# Mutations at a nanobody interface with a Thiomonas sporulation related domain protein

The nanobody covers a patch of a sporulation related domain protein from Thiomonas where a helix runs into a loop, beside a further helical stretch. This surface offers exposed backbone groups among charged and hydrophobic side chains. All structures and outcomes here are predictions, with no measured affinities behind them.

Target sequence: MAEPKALGHRRVRLARTCEQVGWYVQVGAFAEDVRFERLRSRLARDGFETCKAPQTPQNLRLLLVGAYPTRERADQARMRLEKLLGSASYLRHLPTSKHAP

Starting nanobody: QVQLVESGGGLVQPGGSLRLSCAASGFTDDIGVMAWFRQAPGKEREGVSWLRTYNGRTTYVDSVKDRFTISRHNANNTVYLQMNMLKPEDTAIYYCAARLGDGSDLDANYFAYWGQGTQVTVSS

Numbering is sequential along each chain and follows no antibody scheme. At the start, binder CDR3 residues Leu100 to Gly103 form backbone hydrogen bonds with target Asp46 and Gly47, while binder Asp102 makes a salt bridge with target Arg73. Each mutant is made from the running best and compared with it.

## 1. N109R

N109R leaves predicted binding about the same and is not kept. Binder Asn109, in CDR3, only grazes target Arg45, and the arginine finds no lasting partner, which suggests that the added charge lies outside the working interface.

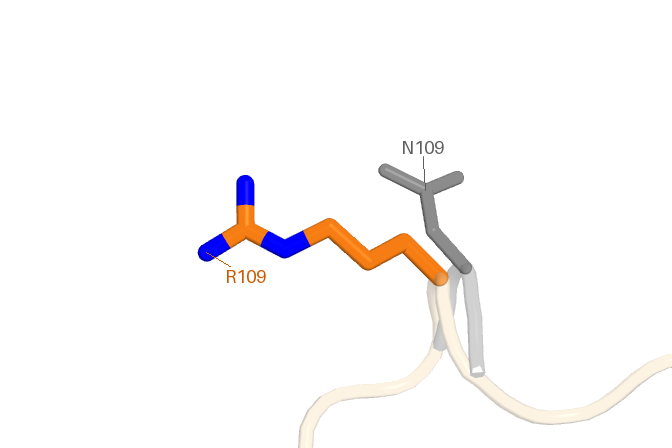
Close-up of N109R, with the old side chain gray and the new one orange; target residues, blue in other close-ups, are too distant to be drawn. Dashes in these pictures mark polar contacts in a single prediction; some don't hold up in repeat predictions, and the text doesn't count them.

## 2. D107G

The predicted effect of D107G is neutral, so the starting design remains the running best. Neither aspartate nor glycine at this CDR3 position holds a stable contact with the target, probably explaining why the charge is dispensable.

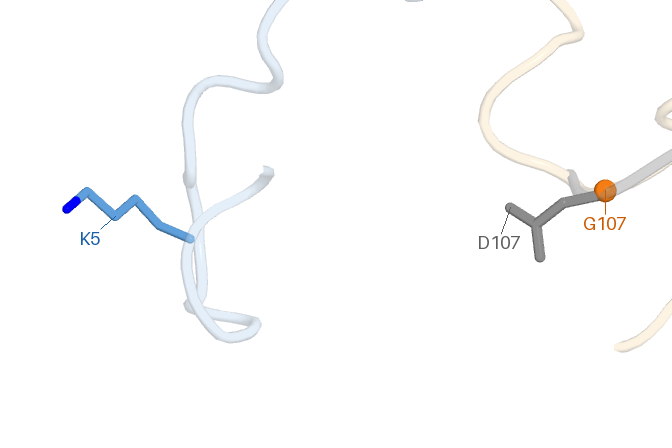
Close-up of D107G with target Lys5.

## 3. Y110S

Y110S ranks better and becomes the running best. Binder Tyr110, in CDR3, rests against target Val12 and Ala44, whereas the serine only brushes target Arg45 and Gly47, and the nanobody shifts its pose. Lost packing does not itself explain a gain, but removing the bulky ring may let the loop settle more favorably.

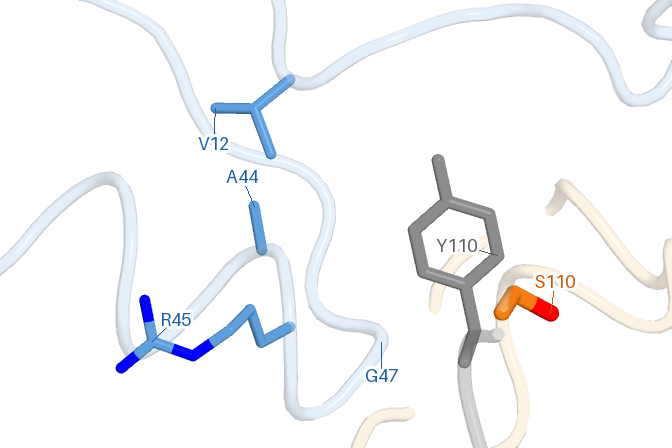
Y110S with target Val12, Ala44, Arg45 and Gly47.

## 4. D102E

The D102E mutant is a far poorer predicted binder and is discarded. In the running best, CDR3 residue Asp102 pairs its backbone with that of target Gly47, and both lies against and hydrogen-bonds to target Tyr68. With glutamate, the nanobody cannot be placed reliably. Since the charge is unchanged, the extra methylene is the likely problem.

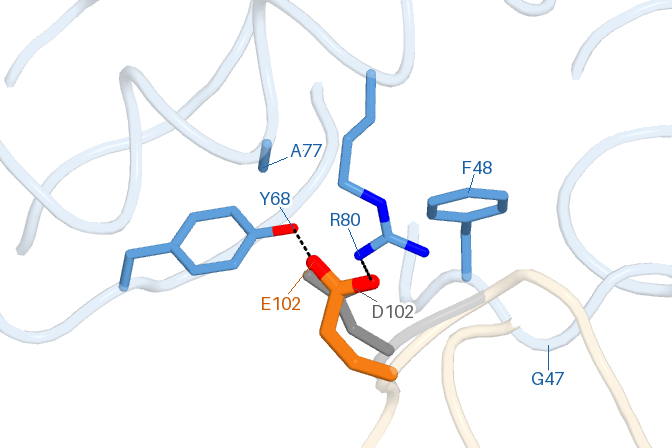
D102E with target Gly47, Phe48, Tyr68, Ala77 and Arg80.

## 5. G32Q

G32Q is expected to help and is carried forward with Y110S. Binder Gly32, in CDR1, scarcely reaches target Arg80, while glutamine has the length to lie against it and a polar tip suited to charged surroundings.

The pose shifts again. Binder Asp30 trades a backbone hydrogen bond to target Arg80 for packing against it, and target Asp46 gains packing from binder Arg99 and a backbone hydrogen bond from binder Leu100. The benefit may come from this rearrangement as well as from the glutamine's own contact.

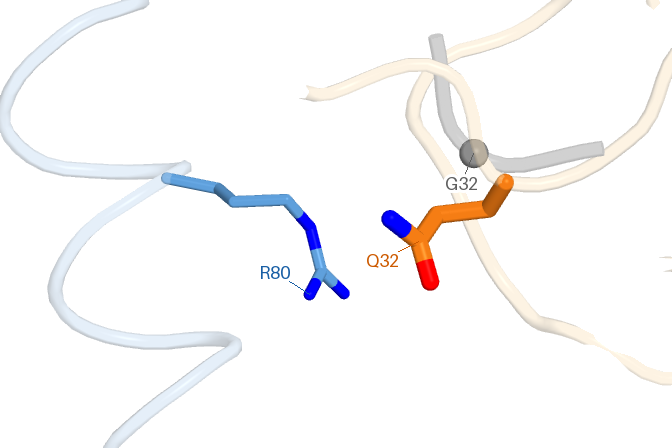
G32Q beside target Arg80.

## 6. G101F

G101F has a strongly negative predicted effect and is dropped. Binder Gly101, in CDR3, shares a backbone hydrogen bond with target Asp46, and the mutant yields no dependable binding pose. Glycine lets two main chains approach closely, and a phenyl ring probably obstructs that approach.

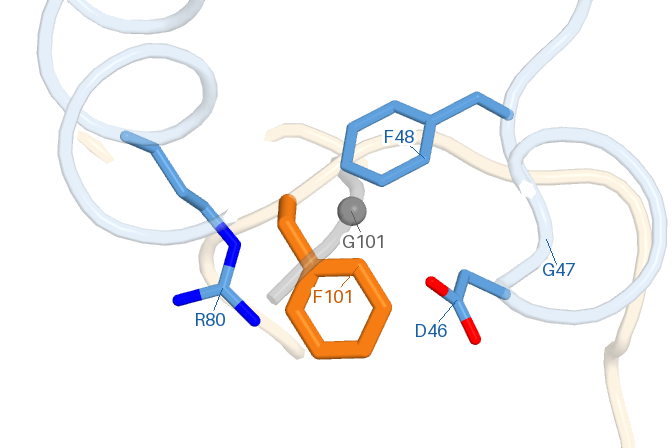
G101F with target Asp46, Gly47, Phe48 and Arg80.

## 7. D102Q

D102Q ranks far worse, and aspartate stays. Binder Asp102 now forms a salt bridge with target Arg80 in addition to its contacts with target Gly47 and Tyr68. The mutant has no trustworthy pose. Glutamine is both neutral and longer, and given D102E, the lost charge need not be the whole cause.

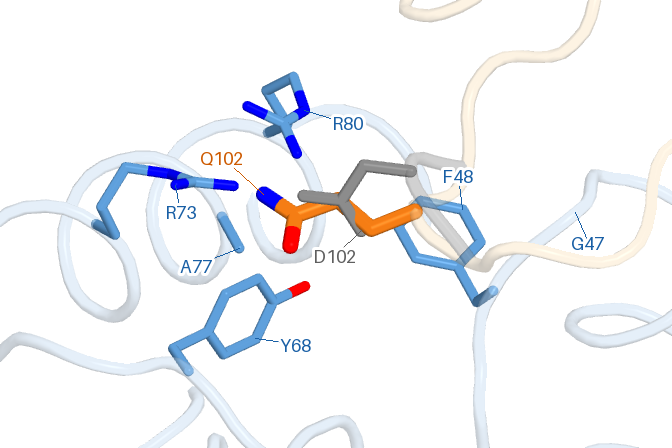
D102Q, overlaid on the earlier design's pose, with target Gly47, Phe48, Tyr68, Arg73, Ala77 and Arg80.

## 8. G101H

G101H is expected to hurt greatly and is not retained. Where binder Gly101 bonds to the backbone of target Asp46, histidine leaves the nanobody's placement uncertain. A polar ring fares like the nonpolar one, pointing to bulk or backbone geometry more than to polarity.

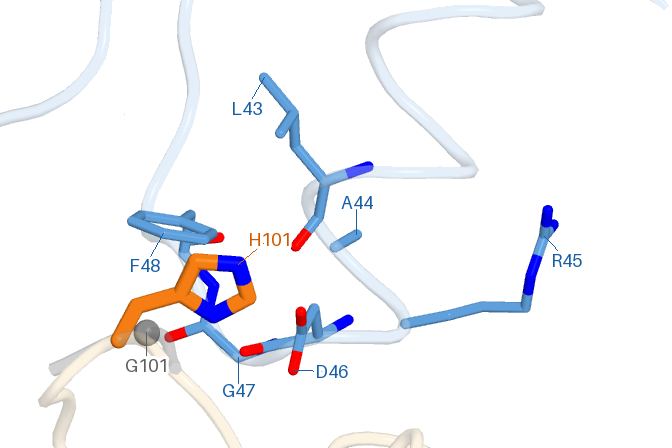
G101H, overlaid on the earlier design's pose, with target residues Leu43 to Phe48.

## 9. D30E

D30E ranks about level with the running best, which stays as it is. Binder Asp30, in CDR1, sits against target Arg80 and forms a salt bridge with target Lys83. Glutamate preserves both contacts and adds packing against the lysine. This site appears to accept an acid of either length.

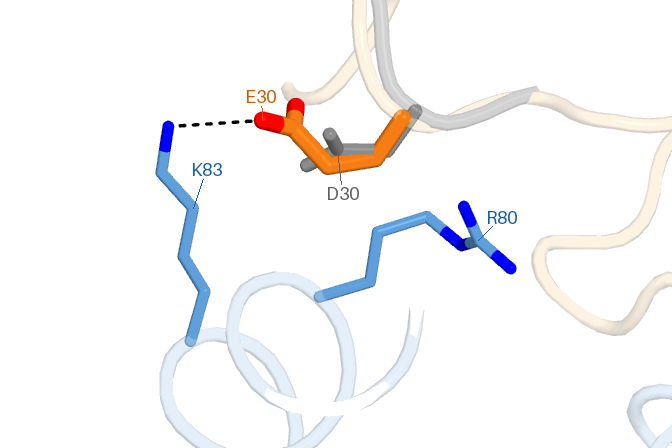
D30E beside target Arg80 and Lys83.

## 10. D30L

D30L gives a poorer predicted binder and is set aside. Leucine lies against target Arg80 and Lys83 but cannot replace the aspartate's salt bridge to the lysine. Glutamate touches the same two residues without a penalty, so the missing negative charge is the likely cause.

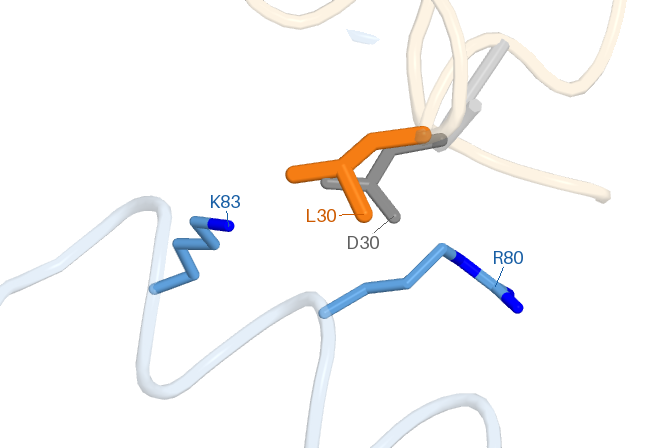
D30L beside target Arg80 and Lys83.

## 11. G101Y

G101Y ranks far worse, so glycine remains. No reliable pose emerges to replace the one in which binder Gly101 bonds to target Asp46. Tyrosine's hydroxyl offers no rescue, consistent with too little room for a ring at this position.

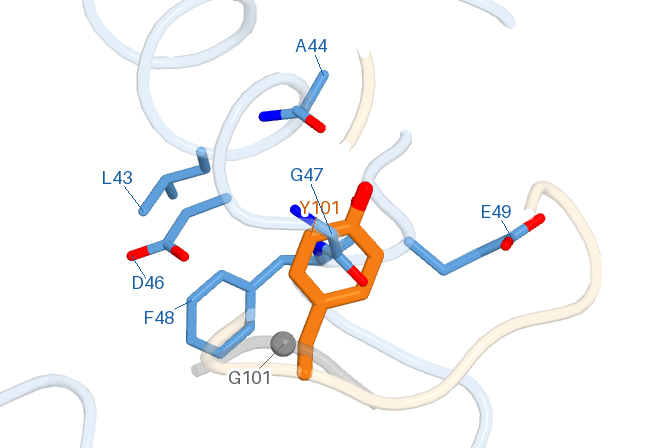
G101Y, overlaid on the earlier design's pose, with target Leu43, Ala44 and Asp46 to Glu49.

## 12. D30W

For D30W the predicted effect is large and negative, and the mutation is rejected. Tryptophan settles against target Met79 and Arg80, and the aspartate's salt bridge to target Lys83 disappears. Leucine loses that bridge at a smaller cost, so the large indole may also fit poorly on this helix face.

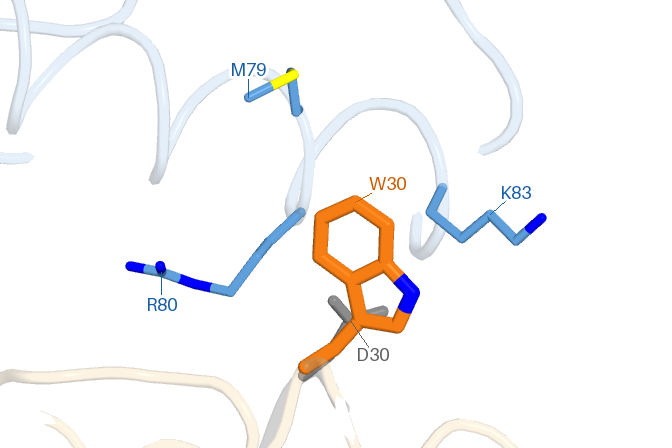
D30W with target Met79, Arg80 and Lys83.

## 13. D102H

The D102H mutant is a much poorer predicted binder and goes no further. Binder Asp102 engages target Gly47, Tyr68 and Arg80, but the histidine complex is too uncertain for contacts to be assigned. Together, the glutamate, glutamine and histidine mutants suggest that this site needs aspartate's compact shape, probably along with its charge.

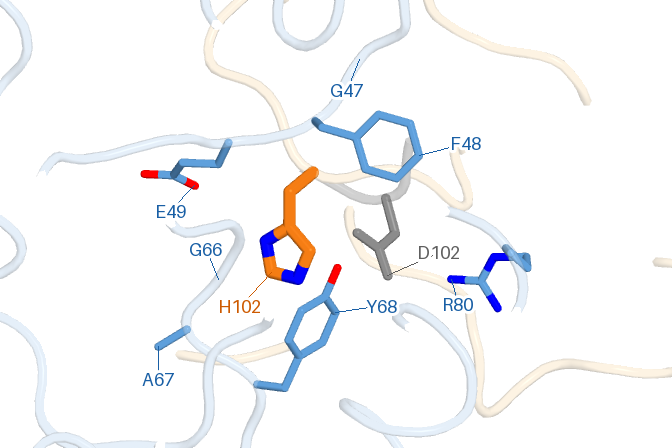
D102H among target residues including Gly47, Phe48, Tyr68 and Arg80.

## 14. S110A

S110A makes no appreciable difference to predicted binding, and serine is retained. In the current pose, binder Ser110 forms a backbone hydrogen bond with the backbone of target Gly47, and alanine does the same. The hydroxyl seems unnecessary, which supports smaller size as the reason for the Y110S gain.

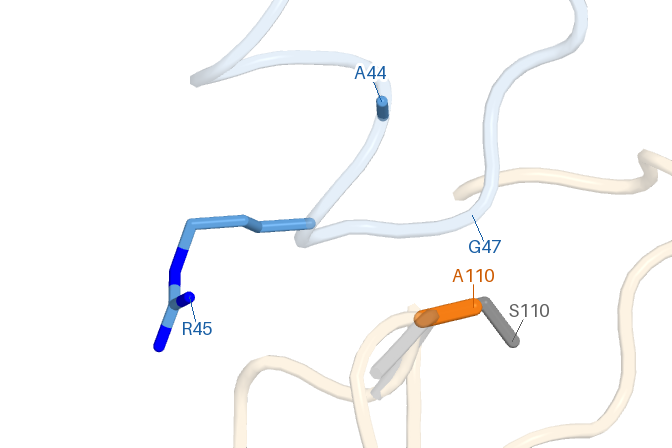
S110A with target Ala44, Arg45 and Gly47.

## 15. F111V

F111V is expected to hurt substantially and is not adopted. Binder Phe111, in CDR3, bonds backbone to backbone with target Arg45, whereas valine has no persistent target contact. Elsewhere, binder Asp30 and Arg99 lose their packing against target Arg80 and Asp46, respectively, and binder Leu100 loses its backbone hydrogen bond to that aspartate. A new hydrogen bond from binder Gln32 to target Arg80 does not compensate. The phenyl ring may support a CDR3 shape that the smaller, β-branched valine cannot maintain.

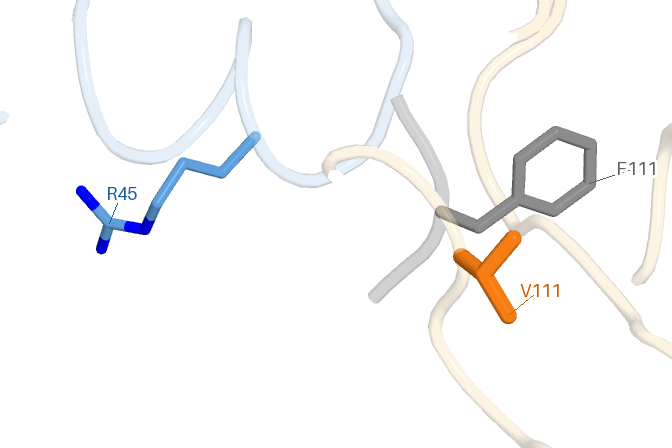
F111V beside target Arg45.

## 16. F27W

The predicted effect of F27W is positive, and the mutation is kept. Binder Phe27, in CDR1, makes no sustained contact with the target, but tryptophan lies against target Lys83 and Leu84. The larger ring plausibly spans the gap to the leucine and the aliphatic part of the lysine.

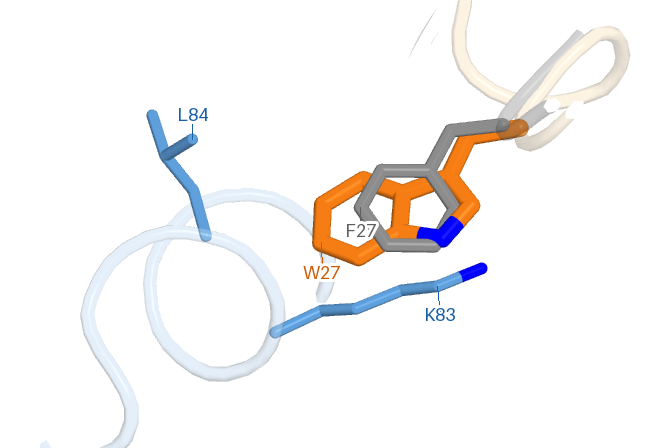
F27W beside target Lys83 and Leu84.

## The resulting design and what the target favors

The overall best design carries F27W+G32Q+Y110S. It ranks far better than the starting nanobody, and its interface is predicted with confidence.

Final nanobody: QVQLVESGGGLVQPGGSLRLSCAASGWTDDIQVMAWFRQAPGKEREGVSWLRTYNGRTTYVDSVKDRFTISRHNANNTVYLQMNMLKPEDTAIYYCAARLGDGSDLDANSFAYWGQGTQVTVSS

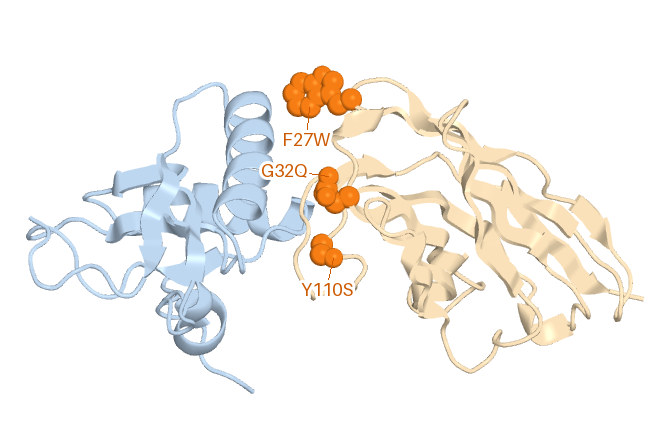
The whole final complex, with the target pale blue, the binder pale orange and the side chains that differ from the start as orange spheres.

The predictions favor a CDR3 whose backbone lies close against the target's helix end and adjoining loop. Backbone hydrogen bonds join binder Gly101 to target Asp46, binder Asp102, Gly103 and Ser110 to target Gly47, and binder Phe111 and Ala112 to target Arg45. Around them, binder Arg99 and Leu100 cover target Asp46 to Phe48, and binder Ser104 hydrogen-bonds to target Glu49, although no mutant tests these side chains.

Within CDR3, the preferred residues are glycine at 101, aspartate at 102 facing target Tyr68 and Arg80, a small residue such as serine or alanine at 110, and phenylalanine at 111. In CDR1, the predictions favor tryptophan at 27 against target Lys83 and Leu84, either acid at 30 to pair with target Lys83, and glutamine at 32 against target Arg80. The mutations tried at binder positions 107 and 109 matter little. On this computed evidence, a binder should avoid rings at 101, even conservative replacements at 102, hydrophobic residues in place of the acid at 30, a bulky tyrosine at 110 and valine at 111.